The target is a GTP pyrophosphokinase, or possibly one domain of it. The site spans two helices and neighbouring loops, mixing hydrophobic and charged side chains.

Target: MSSLERAIALAAQAHAGQVDKGGAPYILHPLRVMLRLTHPEARIVAVLHDVLEDCPITPEQLRGEGFSEEVLAALLALTKVAGEDYPAFIRRAGANPLARQVKLADLAENSDLSRIPEPGAEDLRRLEKYRQATDYLNSLACD

Starting nanobody: QVQLQESGGGLVQAGGSLRLSCAASGNPFAFGAMGWYRQAPGKEREFVAAIFVLGLTYYADSVKGRFTISRDNAKNTVYLQMNSLKPEDTAVYYCASRRLEYWGQGTQVTVSS

Predicted structure:
């Protein structure tokens, strides 16, 4: 079974040189998402959640690192597929309990206005989209 | 925008070696992980190898021990050293970045017995 440290090291390699909208190193985002969670496998999924999106590696390579099938399924559930609209993506992520926890943490991080010094109309539209996704995902957790 | 150009393919006898090159231009190459994929006739494109910006590498099981991926960040170039080539390595080889659409011709590698 691969460790959280290996997951962090991989994510740091994957995101090296990337910056976010505010100019900060992109690796800080998955680290902050991870820190919102306490479950060990949820932390691994959180720190890796953009790796399949951003890197030319496959789930097979992650399996070779020793990550569990549960981690891999959650990572796939958090990776958009071609032609999928946002509500469909959110429903698919919500159907996986591990991915749902991570997506809620991801939405919480993406909704943090303190990292957007001058939010415009597009930022506010994204925040409303994130609020709706959060409400939906929380409604599933009552089950 | 990153543009990728593959080179170095050719015809080689089984047991031989080739080195493929992938030159990147446009947005800084050093910001992204790079990989090699290949596609044989009638088969789906398959992963061969990847190299991350800081040097971490991955290989498909079928090429481990025979192929070596490397990068030269000063030249914005990724290499695939292919040793102990087998006829089953015959394919068009594509250089890839996750954030880059590539429609280059690829480079043909043909391994004869």
């Amino acid at each position: 079974m691969s460790s959280l440290e290996r997951a962090i090291a991989l994510a740091a390699q994957a995101h090296a040189g990337q910056v976010d909208k505010g100019g900060a190193p992109y690796i800080l985002h998955p680290l902050r998402v991870m820190l919102r969670l306490t479950h060990p496998e949820a932390r691994i999924v959180a720190v890796l959640h953009d790796v399949l999106e951003d890197c030319p590696i496959t789930p097979e390579q992650l399996r070779g690192e020793g990550f569990s099938e549960e981690v891999l399924a959650a990572l796939l559930a958090l990776t958009k597929v071609a032609g999928e609209d946002y509500p469909a993506f959110i429903r698919r992520a919500g159907a996986n309990p591990l991915a749902r926890q991570v997506k809620l943490a991801d939405l919480a991080e993406n909704s943090d206005l303190s990292r957007i010094p001058e939010p415009g109309a597009e930022d506010l539209r994204r925040l409303e989209k994130y609020r709706q996704a959060t409400d939906y995902l929380n409604s599933l957790a009552c089950d | 925008q990153v543009q990728l150009q593959e080179s170095g393919g050719g015809l080689v006898q089984a047991g031989g070696s080739l080195r493929l090159s992938c030159a990147a231009s446009g947005n800084p190459f050093a910001f992204g992980a790079m990989g090699w994929y290949r596609q044989a006739p009638g088969k789906e494109r398959e992963f061969v190898a990847a190299i991350f910006v800081l040097g971490l590498t991955y290989y498909a099981d079928s090429v481990k021990g025979r192929f070596t991926i490397s990068r030269d960040n000063a030249k914005n170039t990724v290499y695939l050293q292919m040793n102990s080539l087998k006829p089953e390595d015959t394919a068009v080889y594509y250089c890839a970045s996750r954030r880059l659409e590539y429609w280059g011709q690829g480079t043909q590698v043909t391994v004869s017995s």

Numbering is sequential along each chain, with no antibody scheme. The structures and binding effects, however plausible, are only predictions. All mutations are in the nanobody.

Round one changes valine 53 to proline, leucine 56 to tyrosine and arginine 98 to glycine. The original residues touch the target's Ala16, Gln13 and Asp54, respectively. With these included, the binder is predicted to fall far below the starting design. No reliable pose emerges to explain why.

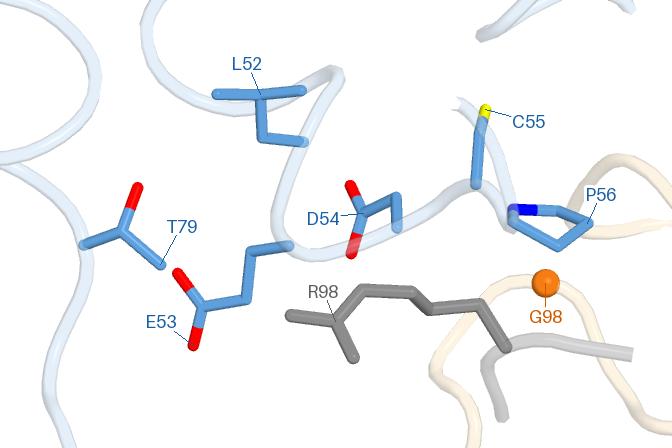
Arginine 98 to glycine near target Asp54 and Pro56, with the old side chain gray, the new orange and target residues blue. The close-ups each come from a single predicted structure, whose polar contacts are dashed; only those that persist from model to model count as bonds in the text.

Round two changes alanine 33 to valine, against the target's Cys55 and Pro56, and glycine 55 to asparagine, at the edge of its Gln13. The variant shows much poorer predicted binding. It has no settled pose, and either larger residue may crowd the interface.

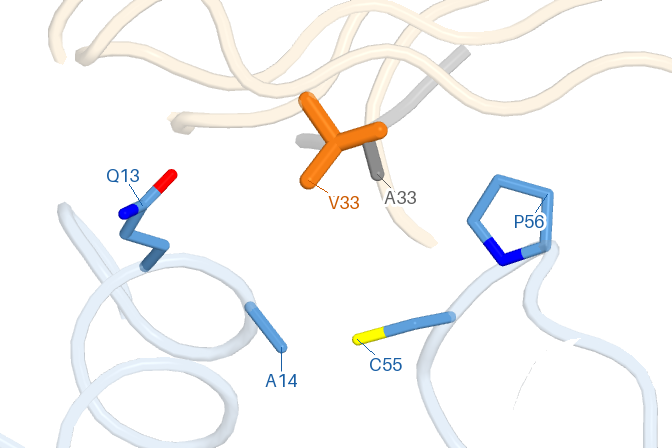
Alanine 33 to valine beside target Cys55 and Pro56.

Round three brings glycine 35 to glutamate, alanine 50 to valine, phenylalanine 52 to histidine and arginine 98 to leucine. Gly35 and Ala50 graze the target's Pro56, Phe52 lies against its Leu10, Gln13, Ala14 and Ile57, and Arg98 meets its Asp54. Interaction is predicted to be strongly disfavoured. The pose is uncertain, but polar groups may suit this largely nonpolar patch badly.

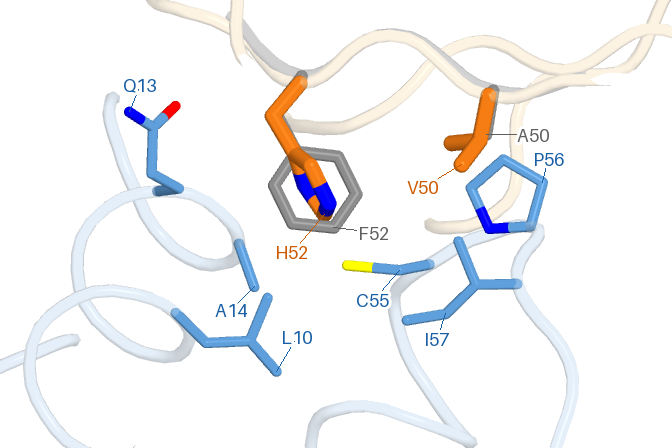
Phenylalanine 52 to histidine and alanine 50 to valine, overlaid on the earlier pose near target Ala14 and Ile57.

Round four combines leucine 56 to tyrosine, tyrosine 58 to phenylalanine and arginine 98 to glycine. Leu56 touches the target's Gln13 and Arg98 its Asp54, while Tyr58 rests on its Ile57, Gln61 and Glu65, hydrogen bonding to the last. Predicted affinity rises sharply, making this the best design so far.

Tyr56 now hydrogen bonds to the target's Arg6 and Glu65 and covers its Leu10 and Gln13. Phe58 keeps the ring's packing, while Gly98 makes little contact. Plausibly, removing one hydroxyl frees Glu65 for the other. Round one also had Tyr56 and Gly98, so their effect depends on what accompanies them.

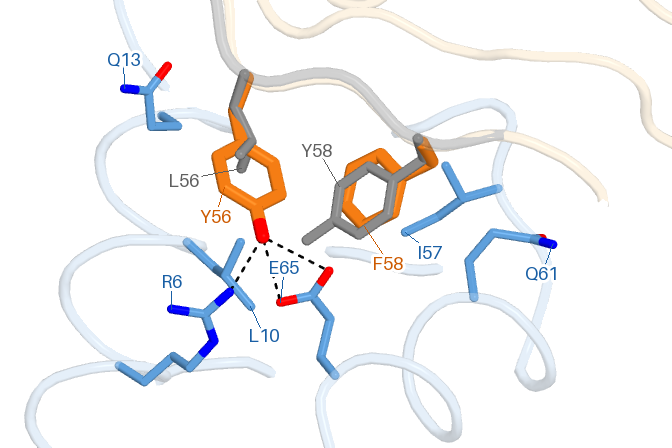
Tyrosine 58 to phenylalanine and leucine 56 to tyrosine, with target Arg6, Ile57 and Glu65.

Round five changes tyrosine 56 to leucine, glycine 98 to asparagine and leucine 100 to serine. Tyr56 bridges the target's Arg6 and Glu65, Gly98 skims its Asp54 to Pro56, and Leu100 leans on that proline. The modelled interface becomes weaker. Asn98 adds a backbone hydrogen bond to target Cys55, but Leu56 retains only Gln13 and Ser100 leaves Pro56. Those losses probably outweigh the gain.

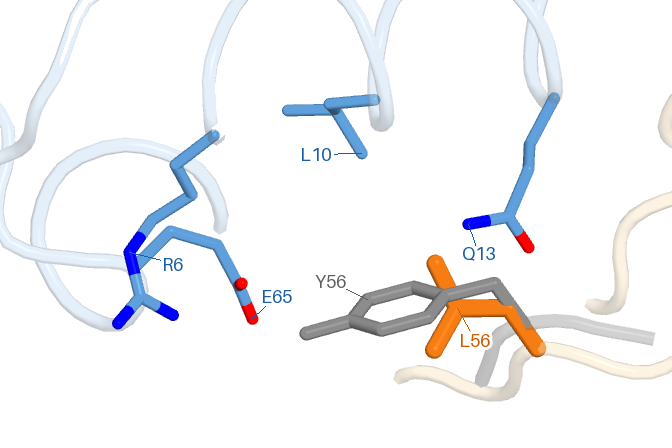
Tyrosine 56 to leucine near target Arg6, Gln13 and Glu65.

Round six pairs phenylalanine 52 to leucine with tyrosine 56 to arginine. Phe52 now sits among the target's Gln13, Ala14, Cys55 and Ile57, and Tyr56 spans its two helices. With this pair, the binder is expected to badly underperform the best design so far. No clear pose results. Leucine may underfill its place, and arginine could be repelled by target Arg6.

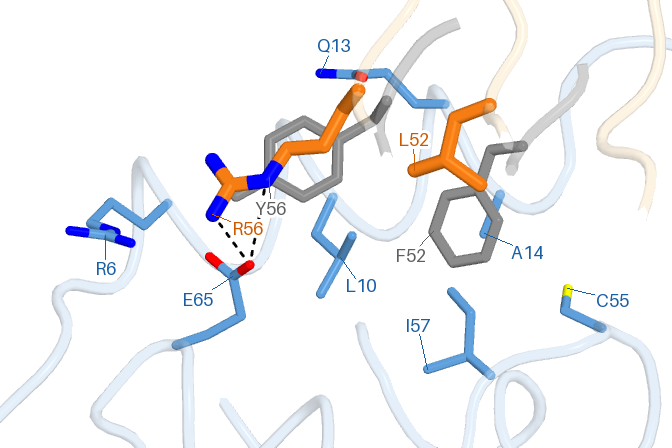
Tyrosine 56 to arginine and phenylalanine 52 to leucine near target Arg6 and Ile57.

Round seven changes phenylalanine 58 to valine, against the target's Ile57, Gln61 and Glu65, and alanine 96 to leucine, just beside its Pro56. The variant shows far poorer computed binding and an unresolved pose. Valine may be too short, or leucine too bulky.

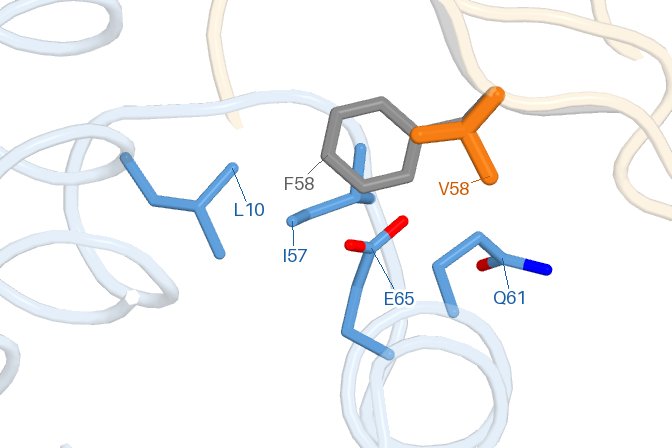
Phenylalanine 58 to valine, overlaid on the earlier pose near target Ile57 and Gln61.

Round eight brings tyrosine 56 to glutamine, phenylalanine 58 to arginine, glycine 98 to leucine and leucine 100 to tryptophan. The original rings share the target's Glu65, and the other two residues border its Pro56. Modelled interaction is heavily disfavoured, with no dependable pose. Flexible polar chains probably substitute poorly for flat rings.

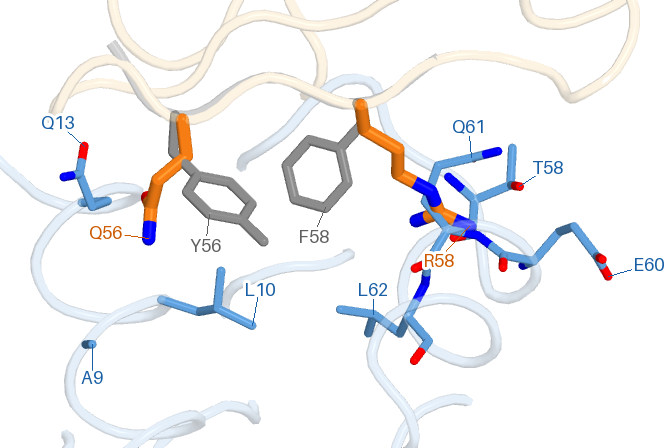
Tyrosine 56 to glutamine and phenylalanine 58 to arginine, overlaid on the earlier pose near target Leu10 and Gln61.

Round nine changes glycine 35 to isoleucine, next to the target's Pro56, and phenylalanine 52 to asparagine, between its Ala14 and Ile57. Much predicted affinity is lost. No firm pose appears, though lost hydrophobic packing at 52 or crowding at 35 could be responsible.

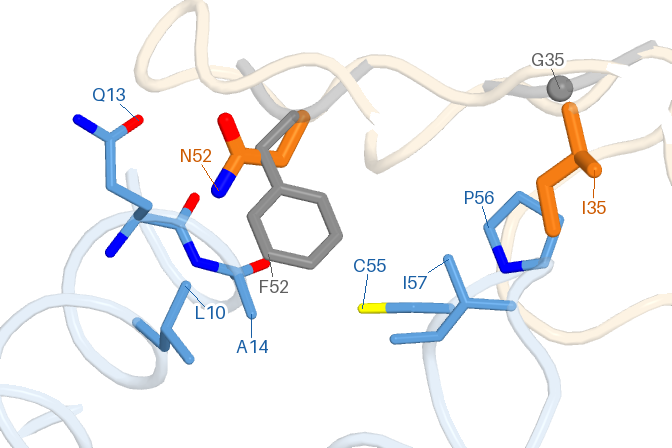
Phenylalanine 52 to asparagine and glycine 35 to isoleucine, overlaid on the earlier pose near target Pro56 and Ile57.

Round ten combines phenylalanine 29 to glycine, leucine 54 to glutamate, tyrosine 56 to arginine and glycine 98 to valine. Phe29 has no lasting contact. Leu54 touches the target's Gln13 and Ala16, with a backbone hydrogen bond to the former, Tyr56 links its Arg6 and Glu65, and Gly98 brushes its Asp54. The predicted interface becomes far weaker and the pose uncertain. Charges may fit poorly where uncharged residues lay along the helix.

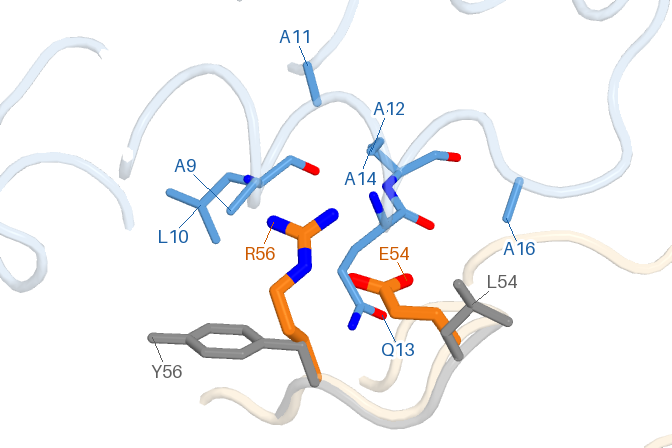
Tyrosine 56 to arginine and leucine 54 to glutamate, overlaid on the earlier pose near target Gln13 and Ala16.

Round eleven changes leucine 54 to methionine, glycine 55 to isoleucine and glycine 98 to glutamate. The first two positions adjoin the target's Gln13, the third its Asp54. With these, the binder is predicted to trail the best design so far by a wide margin. Its placement is unclear. Isoleucine may strain the CDR2 turn, and glutamate may repel Asp54.

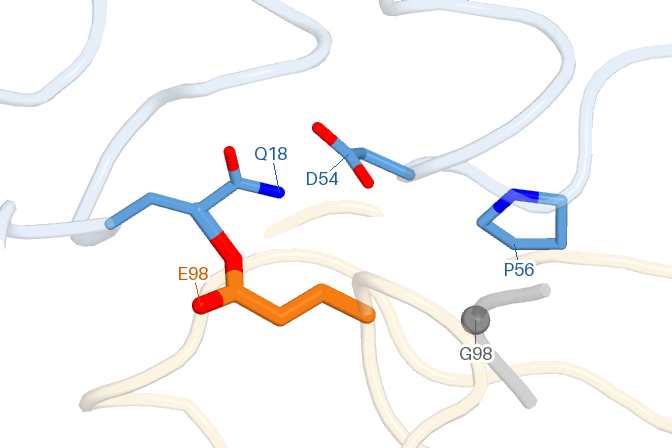
Glycine 98 to glutamate near target Asp54 and Pro56.

Round twelve changes phenylalanine 29 to serine and glutamate 101 to glycine, where neither original residue holds a steady contact. The variant shows better predicted binding and becomes the best design so far. The new residues also stay clear of the target, so contacts do not explain the gain.

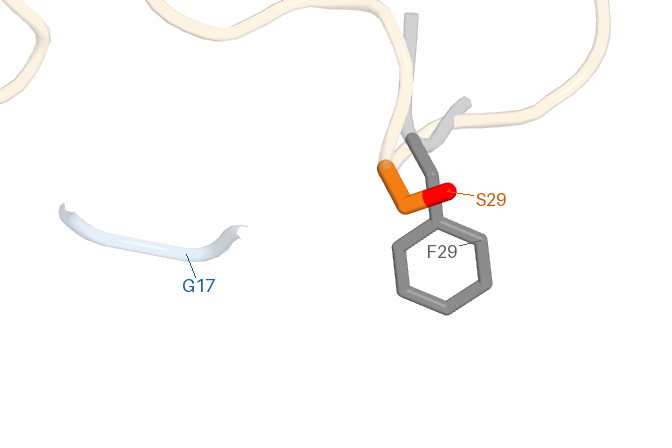
Phenylalanine 29 to serine, with target Gly17.

Round thirteen brings tyrosine 56 to tryptophan, phenylalanine 58 to leucine, alanine 96 to serine and glycine 98 to methionine. Both rings contact the target's Glu65, while Ala96 and Gly98 lightly touch its Pro56. Interaction is computed to be strongly disfavoured, without a trustworthy pose. Hydrophobicity alone may not replace the rings' shapes and the tyrosine hydroxyl.

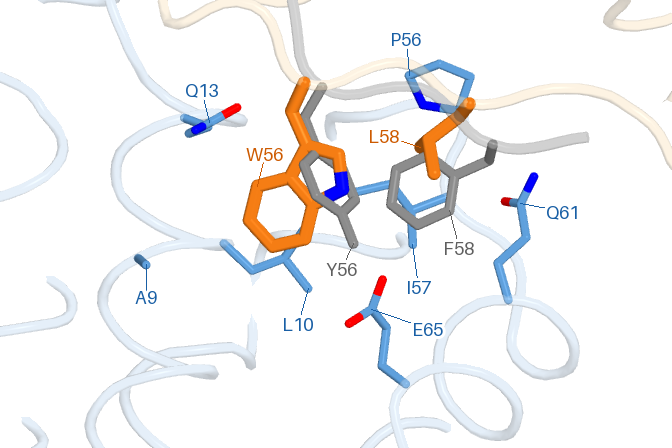
Tyrosine 56 to tryptophan and phenylalanine 58 to leucine near target Leu10, Ile57 and Glu65.

Round fourteen changes alanine 30 to serine, phenylalanine 31 to valine, valine 53 to proline and glycine 98 to arginine. Ala30 and Phe31 have no persistent contacts, Val53 touches the target's Ala16, and Gly98 skims its Glu53 to Pro56. Predicted affinity is gained, and this becomes the best design so far.

Ser30 grazes target Gly17, Val31 stays clear, and Pro53 reaches target Ala14 as well as Ala16. The restored Arg98 lies against target Asp54, a sensible charge match. The binder's Arg99 gains a backbone hydrogen bond to target Cys55 and packing on Thr58. A better seated CDR3 may help, though no mutation is isolated. Evidently Pro53, also in round one, can be accommodated.

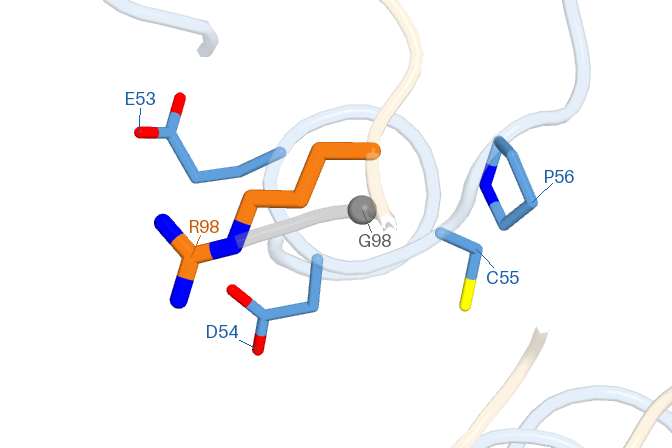
Glycine 98 to arginine beside target Glu53 and Asp54.

Round fifteen combines glycine 35 to leucine, phenylalanine 52 to asparagine, tyrosine 56 to tryptophan and phenylalanine 58 to arginine. Gly35 borders the target's Pro56, Phe52 and Phe58 flank its Ile57, and Tyr56 bonds to its Arg6 and Glu65. The modelled interface becomes much weaker. No convincing pose remains, probably because the whole aromatic cluster is altered.

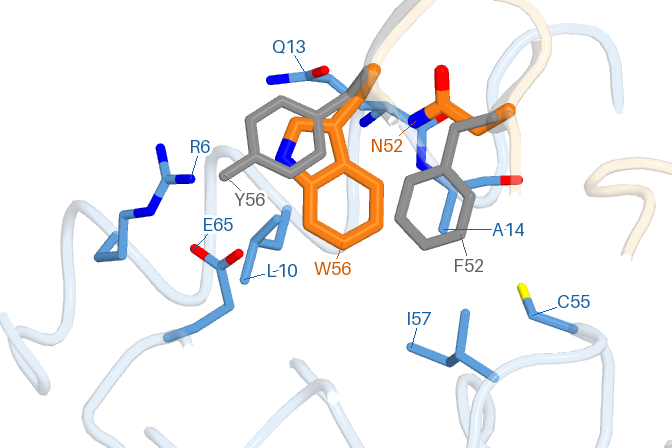
Tyrosine 56 to tryptophan and phenylalanine 52 to asparagine, overlaid on the earlier pose near target Arg6, Ile57 and Glu65.

Round sixteen changes serine 30 to leucine, alanine 50 to leucine and proline 53 to glycine. Ser30 is just within reach of the target's Gly17, Ala50 of its Pro56 and Ile57, and Pro53 rests on its Ala14 and Ala16. With these, the binder is expected to fall well short of the best design so far. The pose is undetermined; Leu50 may crowd the interface, or Gly53 loosen CDR2.

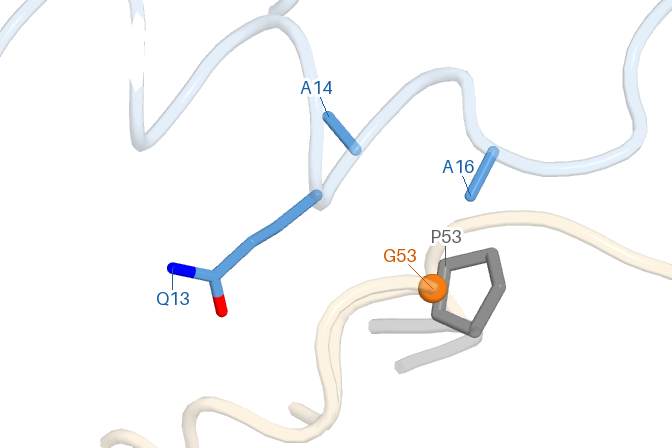
Proline 53 to glycine, overlaid on the earlier pose near target Ala14 and Ala16.

The best design overall comes from round fourteen and also carries the mutations of rounds four and twelve, except that Arg98 is restored. It is predicted to bind far better than the start, with a well-defined interface.

Final nanobody: QVQLQESGGGLVQAGGSLRLSCAASGNPSSVGAMGWYRQAPGKEREFVAAIFPLGYTFYADSVKGRFTISRDNAKNTVYLQMNSLKPEDTAVYYCASRRLGYWGQGTQVTVSS

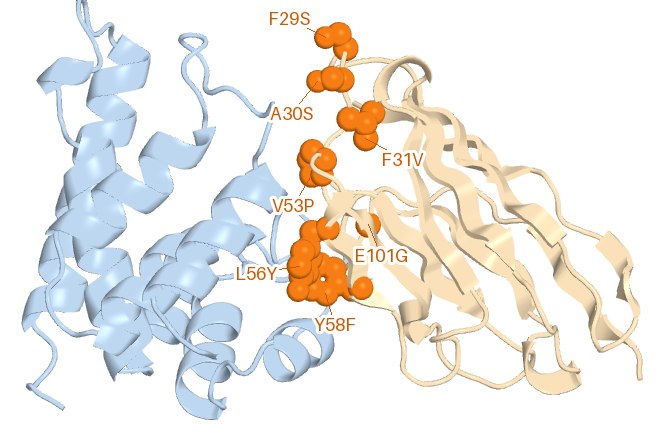
The final complex, target pale blue and binder pale orange, with side chains that differ from the start as orange spheres.

The predictions favour an aromatic CDR2: Phe52 between the target's Ala14 and Ile57, Tyr56 covering its Leu10 and hydrogen bonding to its Arg6 and Glu65, and Phe58 over its Ile57 and Gln61. The binder's nonpolar Pro53 and Leu54 cover target Ala16. Along the target's loop, the binder's Arg98 meets Asp54, although glycine also serves, Arg99 pairs backbones with Cys55, and framework Tyr37 and Phe47 rest on Pro56 and Ile57, respectively.

The predictions argue against replacing the rings at binder positions 52, 56 and 58 with aliphatic or flexible polar chains, against tryptophan at 56, and against enlarging the small residues at 33, 35, 50, 55 and 96. Since mutations always came in groups, these preferences are inferences from combinations.